# A nanobody against a Methanosarcinaceae membrane targeting protein

The target was a membrane targeting/translocation system protein from Methanosarcinaceae.

Target sequence: MPYPIIDSHCHLDFPKFNPDREEAIHRARKAGVVGMVNSGISLKGNRMSLELAEKNEDIHASLGLSPDIGRGGTDDVINSILSQIEDNAGKAVAIGEAGLDFQDCKTNEERERQTASFKKVIELAKDLEKPLVVHARMAEAEVLELVRNVDTVIYHCYSGSPETMQEIVDAGYYISLATLVCFSEHHQALAAEVPPENLLLETDSPFLSPRKGRNEPAYIVDSIPVVAQLKEMKPAEIARTVTGNARRIFKI

Starting nanobody, numbered sequentially: QVQLVESGGGMVQPGGSLRLSCAASGFTLNEYFMSWVRRAPGKGPEWVSTILDRRGFTYYADSVKGRFTISRDNAKNTLYLQMNSLKPEDTALYYCARADGFEGLKTGSFHWGQGTQVTVSS

Co-folded model of the target and the binder:
């Protein structure tokens, strides 16, 4: 009994999918996944995301610059990624994943470099009028202050406080919950509280598997009944709502 | 081949501290859910703490929350458990375990290490 559902954030380009990427895509379709937003984080990942989108009508590319590269990459690498994003924006549904991960920054200089790189991605998203998909770790409020003038922002795999979530929602932005919702009390509390019109679902595959082994886009279906129970809504209604949100946000 | 080798156990007085280490080989540690599980004398396995794959979220059993900290050093492919304010009830054989997704955590489907003994004597 598949519910049509979009996986709003996955990494089908990652090496963990090299043995069976095509089979994982087929399993997702069989499970009822009608769209997959593949988020690149590097030159290679962005290129592969574009290739997947070109070959598959139900796979959509997002073009990003990871916080790790923003923190530690050379100016040449960072500028190459920014040019790649600008040159290929017409083929992408979003810009991202990009953002701040202060858990991994050891010094104020590293935080400043990461922030400077993220600001450049923010300006591209504004100039190109594309949704911005953000990564925020131990920096959710800081990201919000930086992105306030962007029209459409999605916090992928949101894991911050309910208080910061309310501020994000009040700004008109979106919360994407990963398959963590299947086993994390914190994320279950977030799912119960977030308004359905601000909610997306994702797998963040290959990570955060709710089942044995590697996560994959097909496993997003495990989140549907969990979120439905938490929100006291029917599973079909949850799937329809979050799919509709994704279609509106990403224009797919 | 997947190998997990624990070290750092020993005897300590109540209120003391120990740091357990788990050297992983045959896989990249931060690509999996990694757990500490302990077995007290005459008892079954008790989950202690988990750190998730690259997302790195941490979870703790109520009995250890605030006293124990799970961490890892990805460059050394090593998992740690810092144990503070140790109590006699923390006496157990401590295992480093690689879980196979959330279902592996729930069902206890782990790749196990050999264990390291922690003894807290009053």
């Amino acid at each position: 009994m598949p519910y049509p559902i979009i996986d709003s954030h996955c990494h089908l380009d990652f090496p963990k999918f090299n043995p069976d990427r095509e089979e994982a895509i087929h399993r997702a379709r069989k499970a009822g996944v009608v769209g997959m937003v593949n988020s690149g984080i590097s030159l290679k990942g962005n290129r592969m995301s574009l290739e997947l989108a070109e070959k598959n009508e139900d796979i959509h590319a997002s073009l990003g610059l990871s916080p790790d590269i923003g923190r530690g990459g050379t100016d040449d690498v960072i500028n190459s990624i920014l040019s790649q994003i600008e040159d290929n924006a017409g083929k992408a549904v979003a810009i991202g994943e990009a953002g701040l991960d202060f858990q991994d920054c050891k010094t104020n200089e590293e935080r400043e470099r990461q922030t400077a790189s993220f600001k450049k991605v923010i300006e591209l998203a504004k100039d190109l009028e594309k949704p911005l998909v953000v990564h925020a770790r131990m920096a959710e409020a800081e990201v919000l202050e930086l992105v306030r003038n962007v029209d459409t922002v999605i916090y992928h795999c949101y894991s911050g406080s309910p208080e910061t979530m309310q501020e994000i929602v009040d700004a008109g932005y979106y919360i994407s919950l990963a398959t963590l919702v299947c086993f994390s009390e914190h994320h279950q509390a977030l799912a119960a509280e977030v308004p359905p019109e601000n909610l997306l679902l994702e797998t963040d595959s290959p990570f955060l598997s709710p089942r044995k082994g590697r996560n994959e886009p097909a496993y997003i279906v495990d989140s549907i009944p969990v979120v439905a129970q938490l929100k006291e809504m029917k599973p079909a209604e949850i799937a329809r709502t979050v799919t509709g949100n994704a279609r509106r946000i990403f224009k797919i | 081949q997947v190998q997990l080798v624990e070290s750092g156990g020993g005897m300590v007085q109540p209120g003391g501290s120990l740091r357990l280490s788990c050297a992983a080989s045959g896989f990249t540690l931060n690509e999996y859910f990694m757990s500490w599980v302990r077995r007290a004398p005459g008892k079954g396995p008790e989950w202690v703490s988990t750190i998730l794959d690259r997302r790195g979220f941490t979870y703790y059993a109520d009995s250890v929350k605030g006293r124990f900290t799970i961490s890892r050093d990805n460059a050394k492919n090593t998992l740690y458990l810092q144990m503070n304010s140790l109590k006699p009830e923390d006496t157990a054989l401590y295992y480093c375990a690689r879980a196979d997704g959330f279902e592996g955590l729930k069902t206890g489907s782990f790749h196990w290490g050999q264990g390291t003994q922690v003894t807290v004597s009053s």

Every structure and every verdict on binding here came from computational prediction rather than measurement.

1. Glycine in place of Arg55, in the binder's CDR2, was predicted to be advantageous over the starting design. The arginine had hydrogen-bonded to target His156, lain against Leu208 and bonded through its backbone to Arg137, whereas glycine only grazed Gln103 and Arg137. The neighbouring binder residue Arg54, however, gained salt bridges to target Glu97 and Asp204 and contact with Leu208. Removing one long side chain probably let the other reach these acids. This variant became the running best.

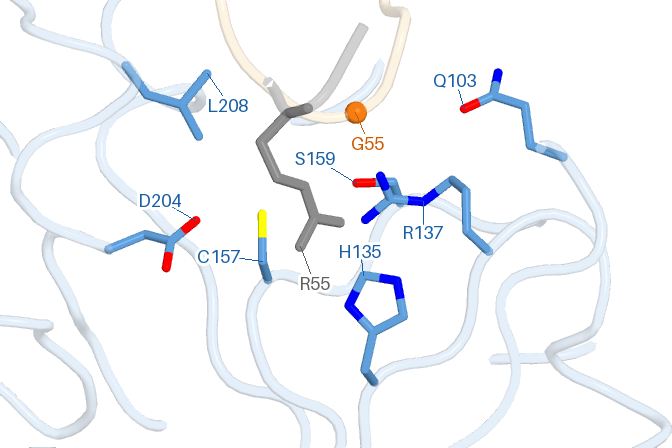
Glycine (orange) in place of Arg55 (gray), with target residues including Gln103, Arg137 and Asp204 in blue. The close-ups each come from a single predicted structure, whose polar contacts are dashed; the description keeps to bonds found in a majority of the models.

2. Tryptophan in place of Asp100, in CDR3, was disfavored by the calculation. Aspartate had rested against target Lys212 and hydrogen-bonded to the backbone of Gly213. Tryptophan lay against Gly213 and made a backbone hydrogen bond to it, but left Lys212. The bulky ring may have fitted this target loop poorly, and the mutation was dropped.

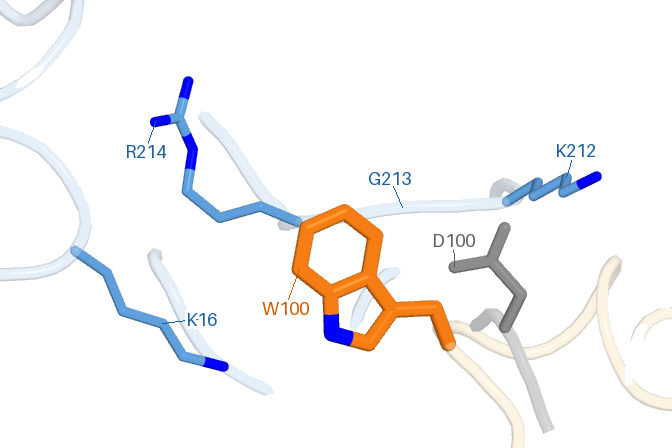
Tryptophan in place of Asp100, with target Lys16, Lys212, Gly213 and Arg214.

3. Tyrosine in place of Glu31, in CDR1, was predicted to be tolerated, with essentially no change. Glutamate had touched target Lys16 and hydrogen-bonded to it through the binder backbone. Tyrosine lost that bond while spreading over Lys16, Pro206 and Phe207, so the added nonpolar contact perhaps just balanced the loss. The running best kept Glu31.

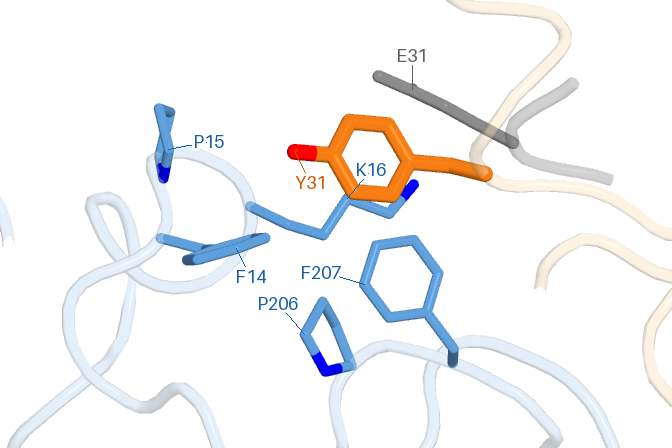
Tyrosine in place of Glu31, with target Lys16, Pro206 and Phe207.

4. Proline in place of Leu52 in CDR2, with isoleucine in place of Asp100 in CDR3, was predicted to be severely damaging. Leucine had covered target Phe183 and Leu208, and aspartate had met Lys212 and Gly213. The variant could not be placed reliably on the target, leaving no new contacts to interpret. Proline restricts the backbone and might have distorted CDR2, but neither mutation was tested alone. Both were discarded.

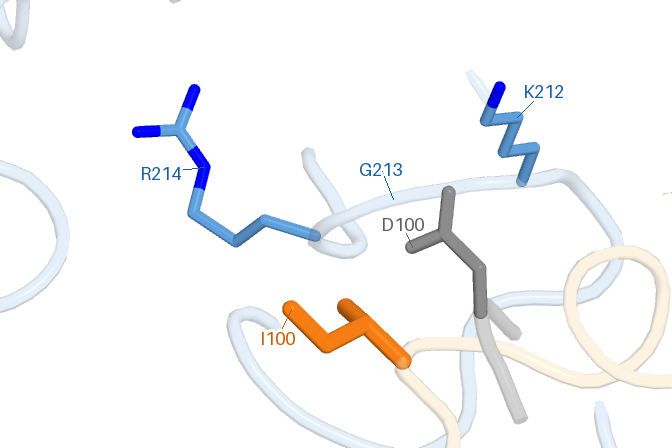
Isoleucine in place of Asp100, with target Lys212, Gly213 and Arg214.

5. Alanine in place of Gly104 and aspartate in place of Ser109, both in CDR3, were together favored by the calculation. Gly104 had made no stable contact, and alanine only brushed target Lys212. Where serine had scarcely reached that lysine, Asp109 settled against it in a salt bridge. Binder Asp100 meanwhile lost its Lys212 contact and its hydrogen bond to Gly213, resting against Gly213 instead. The new charge pair was a plausible source of the gain, although its effect was not isolated. Both mutations joined the running best.

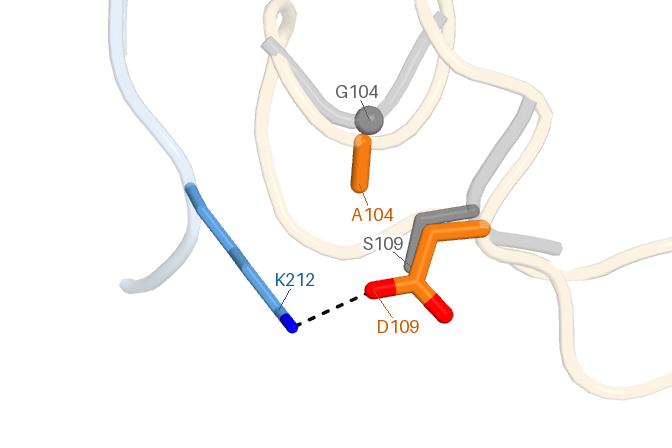
Alanine in place of Gly104 and aspartate in place of Ser109, with target Lys212.

6. Leucine in place of Phe102, in CDR3, was strongly disfavored by the calculation. Like phenylalanine, leucine touched target Phe183 and Pro210 and formed backbone hydrogen bonds with Ser209 and Arg211, so the contacts did not explain the loss. A flat aromatic ring may cover phenylalanine and proline more closely than a branched chain can. Phe102 stayed.

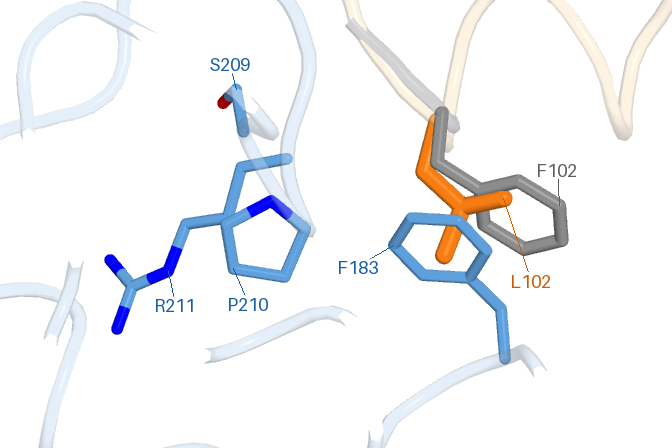
Leucine in place of Phe102, with target Phe183, Ser209, Pro210 and Arg211.

7. With tryptophan in place of Phe57, in CDR2, the predicted effect was damaging. Both rings lay against target Arg137, Ser159 and Leu180, leaving no evident cause in the contacts. The larger indole found no additional partner and may have been harder to accommodate. The running best was unchanged.

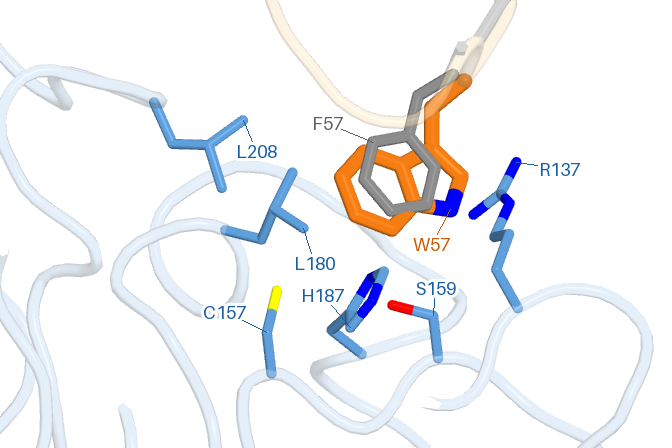
Tryptophan in place of Phe57, with target Arg137, Ser159, Leu180 and His187.

8. Glutamate in place of Arg54 in CDR2, combined with isoleucine in place of Phe102 in CDR3, was predicted to be highly damaging. The charge reversal exchanged salt bridges to target Glu97 and Asp204 for a bridge to Arg137, and lost Phe207 while keeping Leu208. Isoleucine still touched target Phe183 and Pro210 but lost the backbone bond to Arg211. Either an acid near acidic target residues or the missing ring could have been costly, and neither mutation was kept.

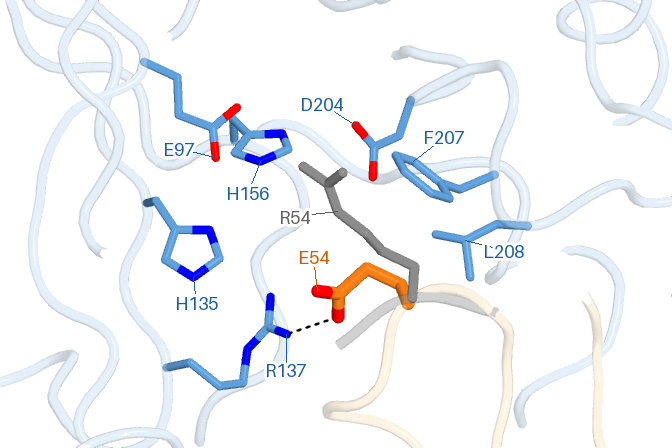
Glutamate in place of Arg54, with target Glu97, Arg137, Asp204 and Leu208.

9. Glutamate in place of Gly101, in CDR3, was heavily disfavored by the calculation. Glycine had only skimmed target Ser209, Arg211 and Gly213. Glutamate reached Lys212, but its binder neighbours suffered: Asp100 no longer rested on Gly213, and Phe102 lost its backbone bond to Ser209 and its contact with Pro210. Glycine's small size or backbone freedom probably let the loop sit close to the target, and it was retained.

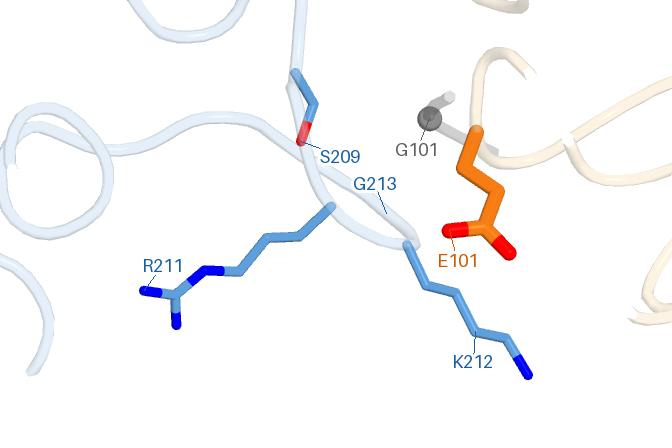
Glutamate in place of Gly101, with target Ser209, Arg211, Lys212 and Gly213.

10. Leucine in place of Phe33 in CDR1 and valine in place of Gly55 in CDR2 were jointly predicted to be very damaging. Leucine gave up the ring's contacts with target Phe183 and Leu208. Valine kept the backbone bond to Arg137 that glycine made in the running best, and pressed against Arg137, Leu180 and Leu208. Binder Phe57 traded Arg137 and Leu180 for His186, Asp53 gained contact with Leu208, and Glu31 lost its bond to Lys16. Valine may have crowded Phe57 aside, though the loss of Phe33 could have mattered as much. The variant was set aside.

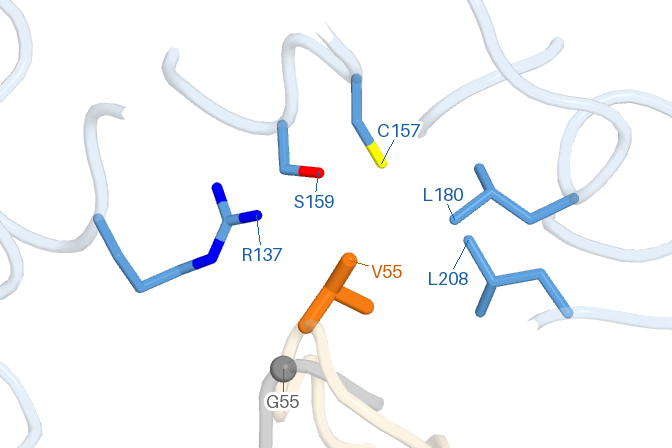
Valine in place of Gly55, with target Arg137, Leu180 and Leu208.

11. A CDR2 variant with phenylalanine in place of Arg54 and arginine in place of Gly55 was disfavored by the calculation. Phenylalanine kept contact with target Phe207 but lost Leu208 and the salt bridges to Glu97 and Asp204. The restored Arg55 paired with Asp204, hydrogen-bonded to His156 and touched Leu208, while binder Glu31 lost its bond to Lys16. Moving the positive charge along the loop seemed an incomplete substitute, perhaps because it left Glu97 without a binder partner. The running best stood.

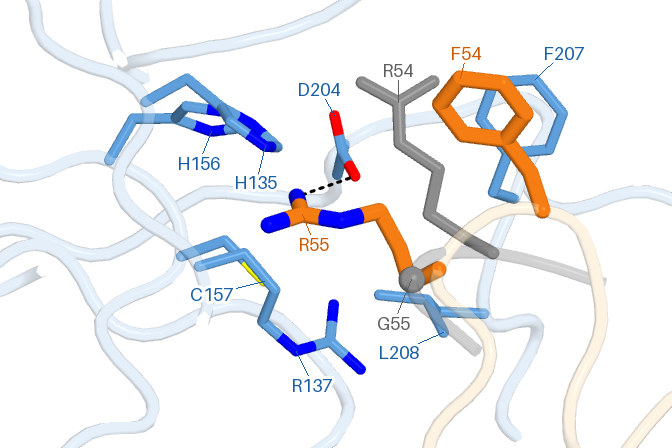
Phenylalanine in place of Arg54 and arginine in place of Gly55, with target His156, Asp204, Phe207 and Leu208.

12. Methionine in place of Arg54, together with tryptophan in place of Phe57, both in CDR2, was predicted to be damaging. Methionine preserved the nonpolar contacts with target Phe207 and Leu208 but had no charge to offer Glu97 and Asp204. Tryptophan kept Ser159 and moved from Arg137 and Leu180 to His186 and His187. Since tryptophan alone had already been disfavored, the lost salt bridges could not be assigned the whole cost. Neither mutation was carried forward.

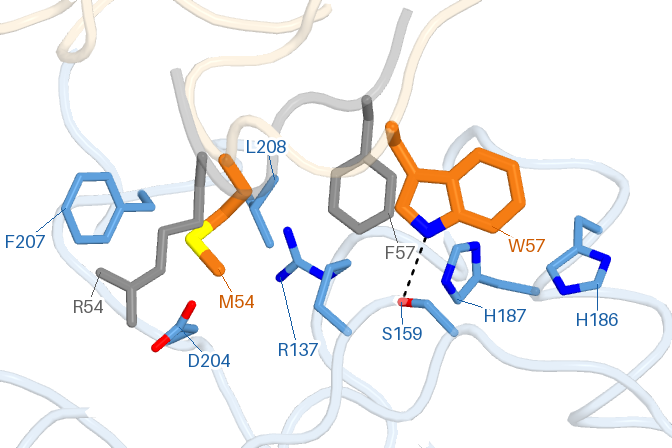
Methionine in place of Arg54 and tryptophan in place of Phe57, with target Ser159, His186, His187, Asp204 and Phe207.

13. Leucine in place of Asp100, in CDR3, was predicted to be advantageous. In the running best, aspartate lay against target Gly213 and shared a backbone hydrogen bond with it. Leucine kept both interactions and also reached Arg214. With binder Asp109 already paired to Lys212, an acid here may have been dispensable, and a moderate nonpolar side chain apparently suited the site. Tryptophan had fared differently, but it was bulkier and was tried before Asp109 was present. Leu100 entered the running best.

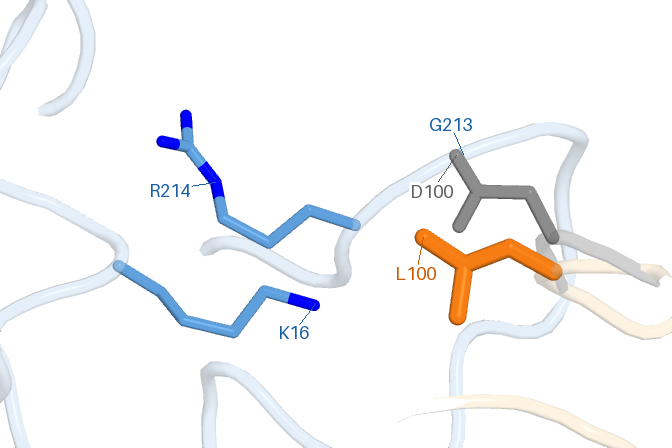
Leucine in place of Asp100, with target Lys16, Gly213 and Arg214.

14. Isoleucine in place of Phe57, in CDR2, was disfavored by the calculation. The ring had spanned target Arg137, Ser159, Leu180 and His187, of which isoleucine reached only Leu180. Alongside the tryptophan result, this suggested a surface matched to the size and shape of phenylalanine, which remained.

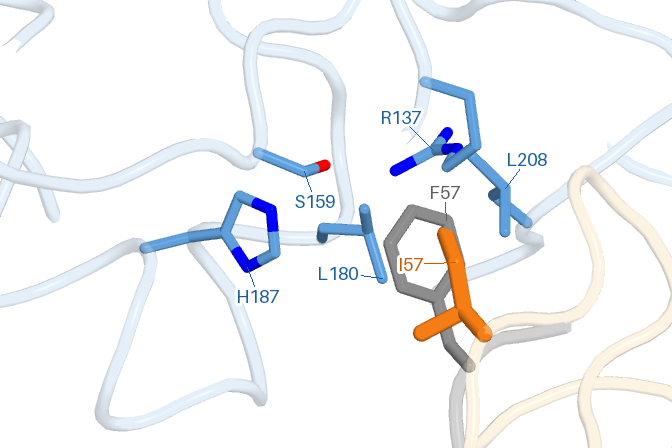
Isoleucine in place of Phe57, with target Arg137, Ser159, Leu180 and His187.

15. For leucine in place of Arg54 in CDR2 with alanine in place of Asp109 in CDR3, the predicted effect was severely damaging. Leucine held on to target Phe207 and Leu208 but lost the salt bridges to Glu97 and Asp204. Alanine reduced the bridge with Lys212 to a glancing contact, and binder Tyr59 lost its hydrogen bond to Ser184. Removing charge pairs from both loops probably caused the loss, in unknown shares. Both mutations were rejected.

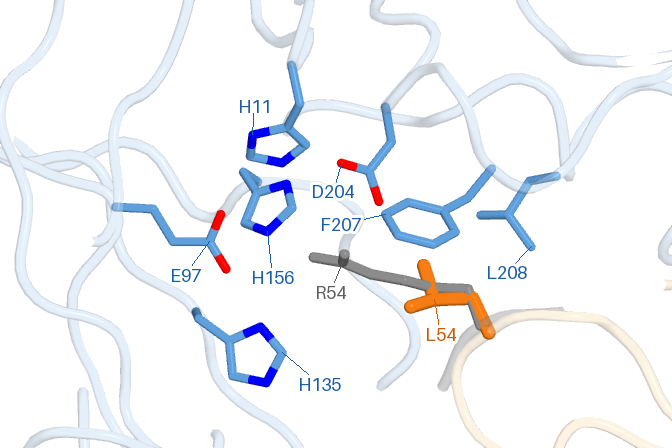
Leucine in place of Arg54, with target Glu97, Asp204, Phe207 and Leu208.

The best design overall was variant 13, with glycine in place of Arg55, leucine in place of Asp100, alanine in place of Gly104 and aspartate in place of Ser109. The calculation strongly favored it over the starting nanobody and modelled its interface with confidence.

Final sequence: QVQLVESGGGMVQPGGSLRLSCAASGFTLNEYFMSWVRRAPGKGPEWVSTILDRGGFTYYADSVKGRFTISRDNAKNTLYLQMNSLKPEDTALYYCARALGFEALKTGDFHWGQGTQVTVSS

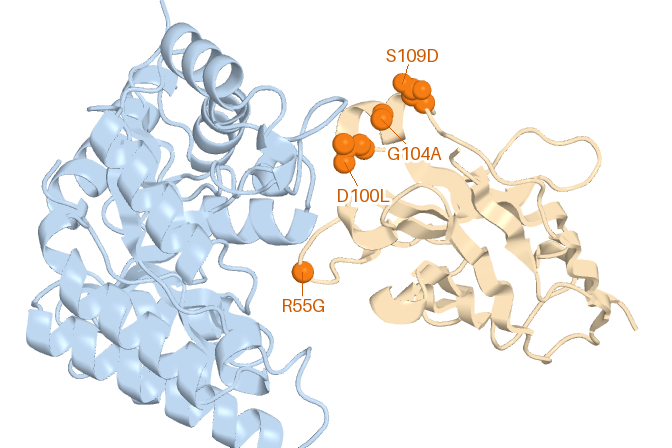
The final complex, with the target pale blue, the binder pale orange and the side chains that differ from the start as orange spheres.

Against this target, the predictions favored aromatic contacts combined with complementary charges. In the binder's CDR2, they favored arginine at 54 facing target Glu97 and Asp204, glycine at 55, apparently to leave room, and phenylalanine at 57 across Arg137, Ser159, Leu180 and His187. In CDR3, they favored leucine at 100 beside target Gly213 and Arg214, glycine at 101, phenylalanine at 102 on Phe183 and Pro210, and aspartate at 109, introduced with Ala104, opposite Lys212. Binder Phe33 and Leu52 covered target Leu208, and Tyr59 hydrogen-bonded to Ser184, though none was varied alone.

The predictions argued against replacing Phe57 or Phe102 with a branched aliphatic residue, putting tryptophan at 57 or 100, or putting glutamate at 101. They also disfavored every variant that removed Arg54, enlarged Gly55 or placed proline at 52, although each of those carried another mutation as well.